# Designing a minibinder against a bacterial TIGR04076 family protein

The starting design was an 83-residue helical minibinder that rested its second and third helices against the target, a bacterial TIGR04076 family protein. All structures and outcomes here were computed by a prediction model, and none was measured in a lab.

Target sequence: MRDPMLTAFAKEMLKMSDEDIEKVPPEQEQDFKNAMANFAKYRLVAEVAQARYCAAGVHVGQKLVLNGVQIDGDASDCPLCVGLIAPLERAWAVFLDRCYKNRDLTAPLGGVRCADPGLDAGGLGSVLFDVRIEEIG

Starting binder: GEATRKLLEELLAALIERAEELRNSDDNLDEFDQNEIRYARKLAGYVRKILEEGIDEPVYIDFAIQDALDTLAQVEAAIRARQ

Binder helix 2 lay across the target's strands, reaching Q50, R52, R113, L128 and D130. From helix 3, binder F63 settled between the target's R90–V94 helical stretch and its L109–V112 segment. Each candidate below made a single substitution in the current lead, the best design up to that point.

## 1. F32H

Binder F32, in helix 2, lay against target Q50 and R52, with a backbone hydrogen bond to Q50. With histidine there, the candidate was predicted to bind more weakly.

H32 still touched both residues and hydrogen-bonded to Q50. Farther away, binder F63 lost target V112, and binder Q74 traded its bond to target S126 for one to the P117 backbone. These shifts may have mattered, but the local contacts offered no clear explanation.

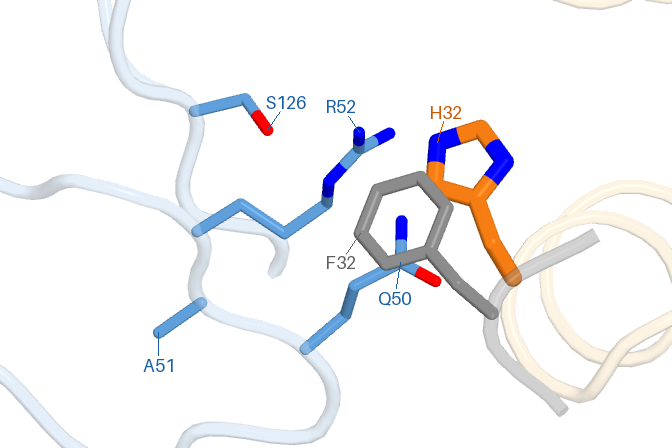
F32H near target Q50, A51, R52 and S126, with the old side chain gray, the new one orange and target residues blue. Only one of the repeated predictions is pictured each time, with dashes for its possible hydrogen bonds; the description keeps to bonds found in a majority of the models.

## 2. E36Q

Binder E36, also in helix 2, formed a salt bridge with target R113. Its uncharged counterpart, glutamine, came out behind in the prediction.

The model could not place this candidate with confidence. Glutamine may have given up the charge pairing without supplying anything in return.

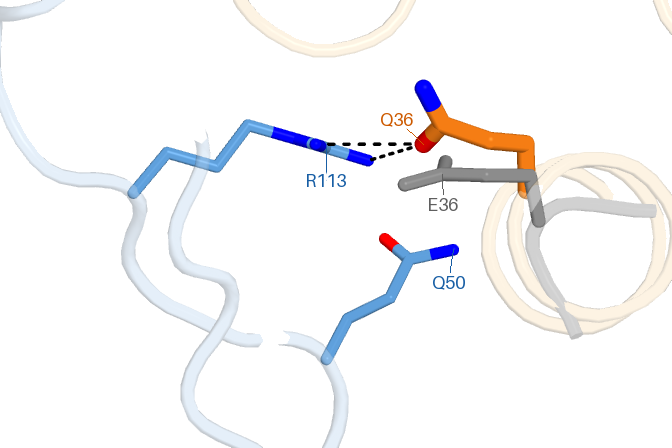
E36Q with target Q50 and R113.

## 3. E36T

Threonine was next to replace binder E36, the partner of target R113. It was predicted to improve binding greatly, and this candidate became the current lead.

T36 hydrogen-bonded to target Q50. Binder E57 gained a salt bridge with target R98, and binder Y60 reached target P108. Against that, binder T71 and Q74 lost their hydrogen bonds to the target, and binder D33 approached the like-charged target D120. Since glutamine had not helped, removing the charge was probably not enough. A short, branched side chain may have let the helices settle better.

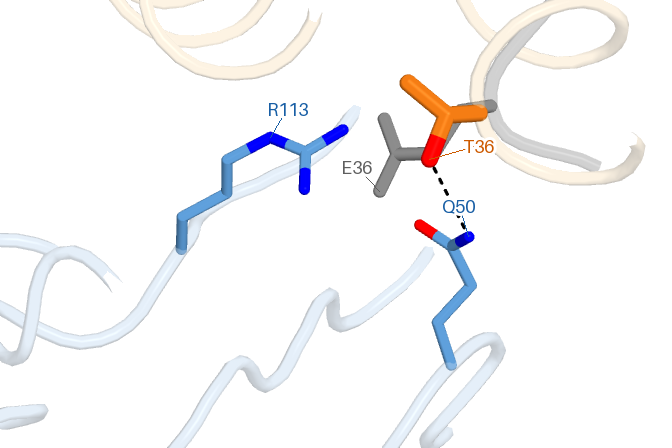
E36T beside target Q50 and R113.

## 4. D56E

Binder D56, in the loop before helix 3, only grazed target R103. Lengthening it to glutamate was predicted to be harmless, with no real gain, so the lead stayed.

E56 kept the same charge and the same faint contact, which suggested a tolerant position at the rim.

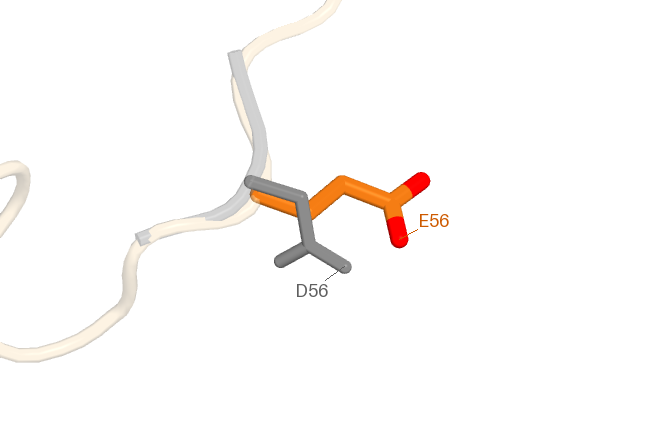
D56E, with no target residue near enough to draw.

## 5. S25A

Binder S25, in helix 1, had no consistent contact with the target. Alanine left predicted binding essentially unchanged and was not kept.

A25 also stayed clear of the target, so the hydroxyl presumably contributed little.

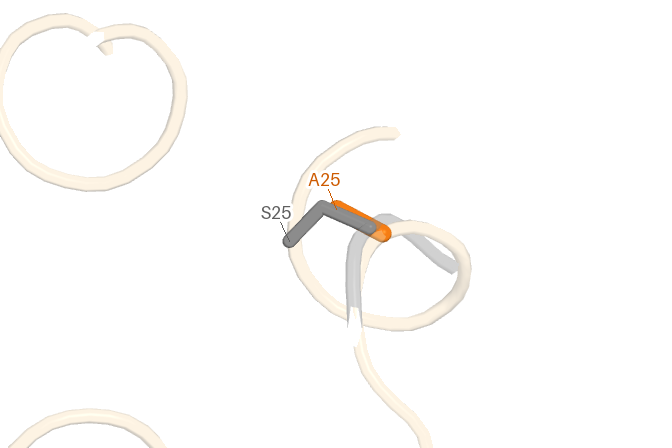
S25A, with no target residue within drawing range.

## 6. K42A

Binder K42 reached from helix 2 to form a salt bridge with target D130. The predicted effect of trimming it to alanine was negative.

A42 made no lasting contact. Binder T71 and Q74 picked up hydrogen bonds to target R113, but these apparently could not make up for the missing charge pair.

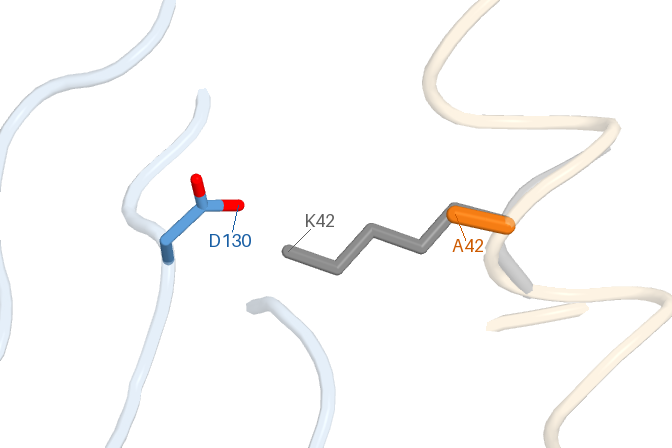
K42A opposite target D130.

## 7. F32L

In the current lead, binder F32 rested on target Q50, R52 and S126 and kept its backbone bond to Q50. Leucine was predicted to impair binding severely.

No reliable pose emerged. Greasiness alone seemed insufficient here, perhaps because a branched side chain cannot lie along arginine and glutamine the way a flat ring can.

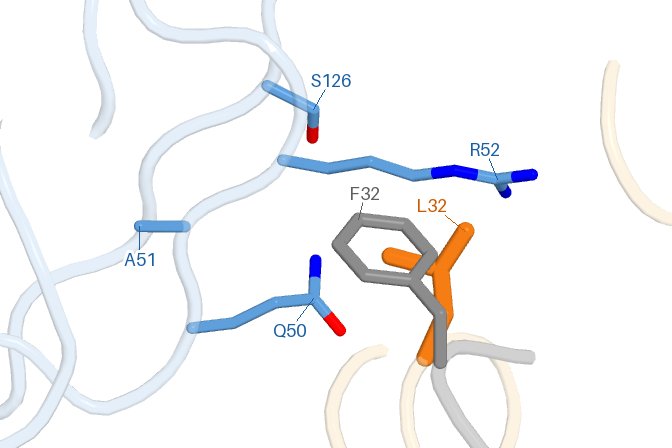
F32L alongside target Q50, A51, R52 and S126.

## 8. K49L

Binder K49, in helix 2, just brushed target P108. The leucine candidate came out far behind in the prediction.

Its placement was uncertain, and so faint an original contact did not explain the size of the loss.

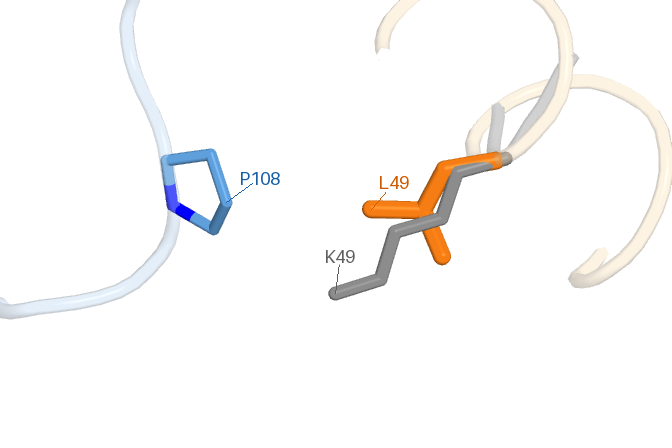
K49L near target P108, with the variant overlaid on the earlier design's pose.

## 9. Y39H

Binder Y39, in helix 2, hydrogen-bonded to the backbone of target G111 and leaned on target L128. With histidine, the candidate was predicted to bind much more weakly.

The model found no dependable arrangement. Histidine can form hydrogen bonds, but it may have been too short to reach that backbone.

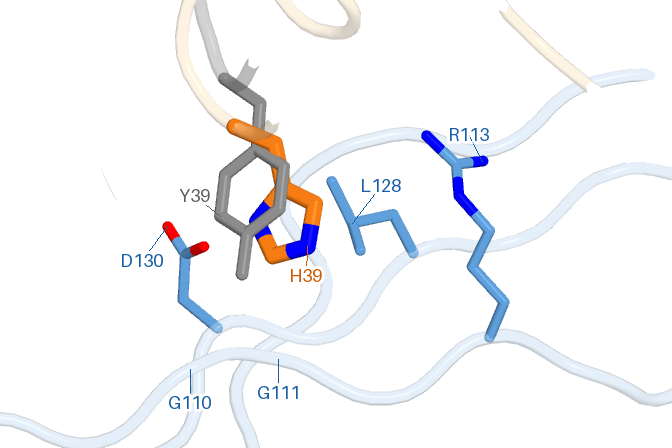
Y39H among target G110, G111, R113, L128 and D130.

## 10. Y39L

Leucine then replaced binder Y39, the link to target G111 and L128. The predicted effect was strongly negative.

The pose was again uncertain. Leucine could in principle nestle against L128, but its side chain has no polar group to offer G111, a plausible reason for the loss.

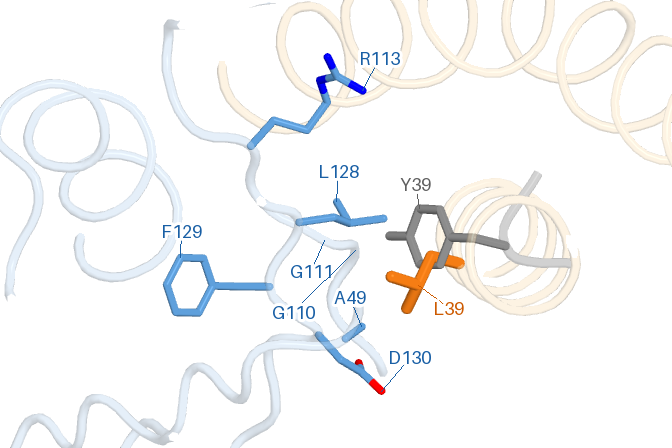
Y39L with target residues including G111, R113, L128 and D130.

## 11. K49V

Binder K49, in marginal contact with target P108, was changed to valine. This was predicted to be very harmful.

V49 had no stable target contact, and binder Y60 lost its hold on P108. With both leucine and valine faring badly, lysine's charge or reach may have mattered indirectly, though the contacts did not show how.

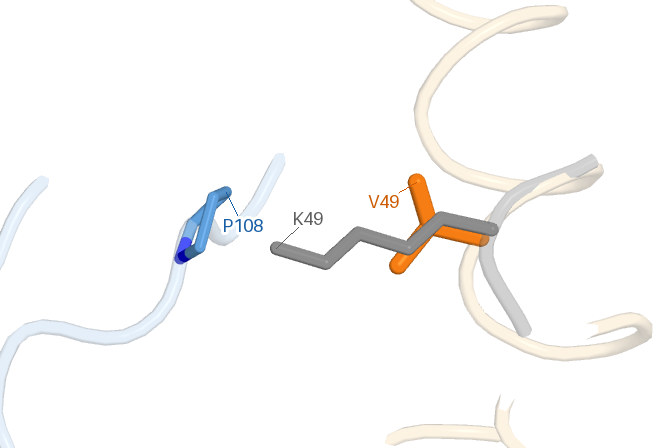
K49V next to target P108.

## 12. T71Q

Binder T71, in helix 3, scarcely touched target R113. Glutamine was predicted to impair binding sharply.

The complex could not be modelled confidently. A longer side chain might have crowded the gap near R113, but that remained a guess.

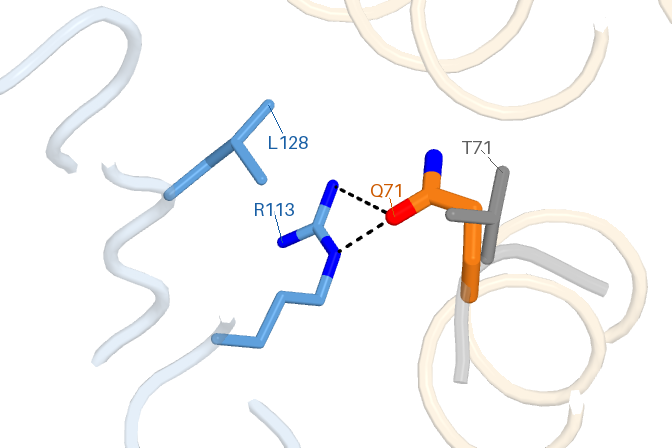
T71Q facing target R113 and L128.

## 13. Y60H

Binder Y60, in helix 3, covered a nonpolar patch made of target V94, P108 and L109. Histidine came out far behind in the prediction.

H60 kept V94 and hydrogen-bonded to target D97, but no longer covered P108 or L109. Binder E57 also switched its salt bridge from target R98 to R103. The smaller, more polar ring probably left too much of the patch uncovered.

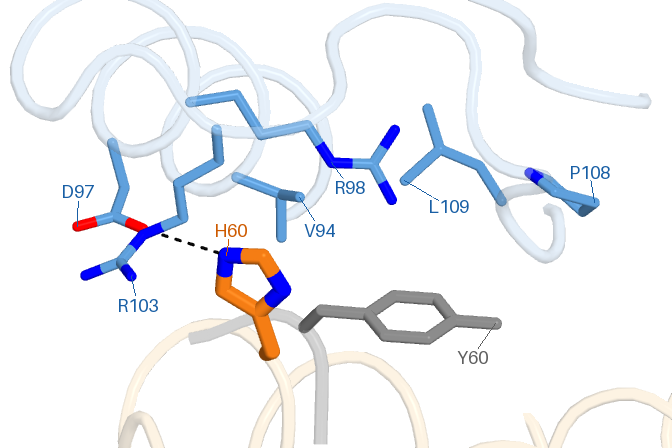
Y60H amid target V94, D97, R98, R103, P108 and L109.

## 14. F32E

Glutamate replaced the binder F32 ring that lay over target Q50, R52 and S126. The candidate came out about level in the prediction, and the lead was retained.

E32 lay against R52 and formed a salt bridge with it, while binder D30 lost its own bridge to that arginine. Binder T36 lost its bond to Q50, and binder N35 and Q74 gained bonds to target Q50 and R113, respectively. Charge pairing, which neither histidine nor leucine supplied, seemingly compensated for the missing ring.

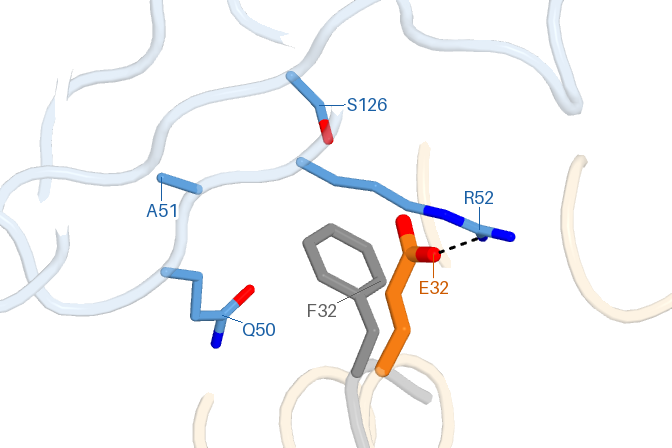
F32E against target Q50, A51, R52 and S126.

## 15. Y39F

Phenylalanine removed only the hydroxyl of binder Y39, the residue touching target G111 and L128. Binding was predicted to be far weaker.

There was no trustworthy pose to inspect. Taken with histidine and leucine, this pointed to a need for the hydroxyl at tyrosine's full reach, most likely for the bond to the G111 backbone.

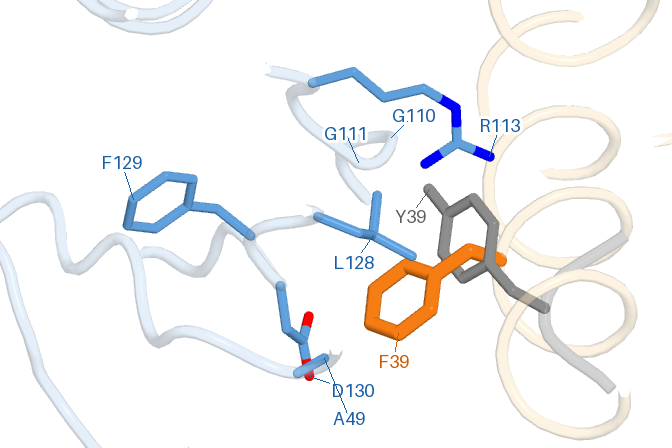
Y39F surrounded by target residues including G111, R113, L128 and D130.

## 16. A64I

Binder A64, in helix 3, made no regular contact with the target. The isoleucine candidate was predicted to bind more tightly and became the current lead.

I64 touched target L109 only lightly. It may have filled space beside that nonpolar residue or steadied the binder's own packing, but this contact alone hardly explained the gain.

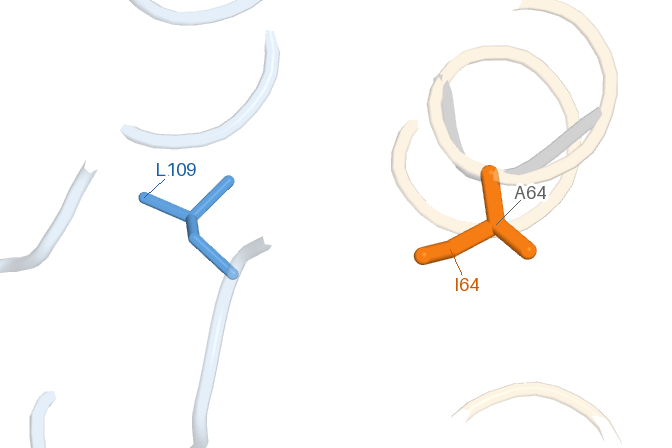
A64I near target L109.

## 17. D67L

Binder D67, in helix 3, sat against target G111 and hydrogen-bonded to its backbone. Leucine was predicted to be harmful, so the lead stood.

L67 rested on target G110 and G111 without that bond. Binder T71 and Q74 gained hydrogen bonds to target R113, but binder Y60 and F63 lost contact with target P108 and G110, respectively. The glycine backbone apparently suited a polar partner better than added nonpolar bulk.

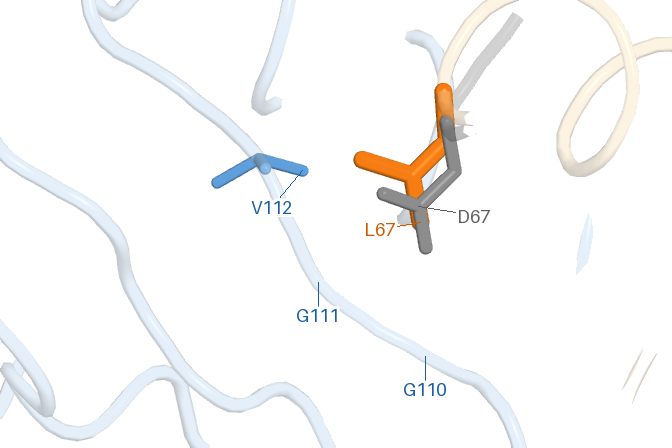
D67L beside target G110, G111 and V112.

## The final design

The best design overall carried E36T and A64I. It came out far ahead of the start in the prediction, with a confidently modelled interface.

Final binder: GEATRKLLEELLAALIERAEELRNSDDNLDEFDQNTIRYARKLAGYVRKILEEGIDEPVYIDFIIQDALDTLAQVEAAIRARQ

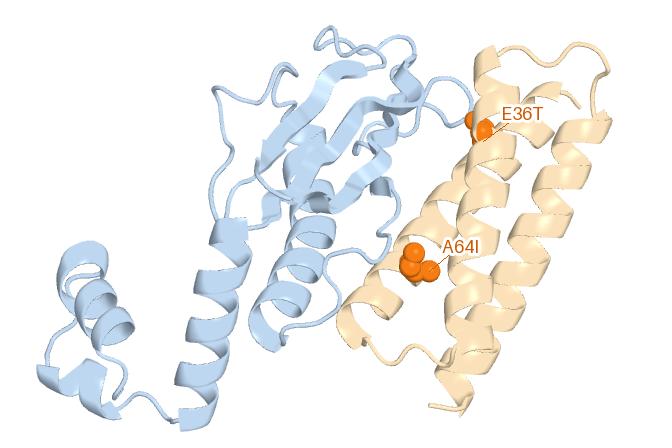
The final complex, with the target pale blue, the binder pale orange and the side chains that differ from the start as orange spheres.

## What this target wants

The predictions favored polar partners for the target's G111 backbone: tyrosine at binder position 39 and aspartate at 67. They also favored a large aromatic at binder 60 over target V94, P108 and L109, with isoleucine preferred to alanine at nearby binder 64. Binder F63 lay at the heart of this patch, although it was never varied.

Along the target's strands, the model preferred a short threonine at binder 36 near Q50, lysine at binder 42 opposite D130, and phenylalanine or glutamate at binder 32 against R52. Binder positions 25 and 56 tolerated the conservative substitutions tried.

The predictions argued against histidine at binder 32, 39 or 60, leucine at 32, 39 or 67, phenylalanine at 39, glutamine at 36 or 71, alanine at 42, and leucine or valine at 49. Binder K49 and T71 also showed that a residue with almost no target contact was not necessarily free to change.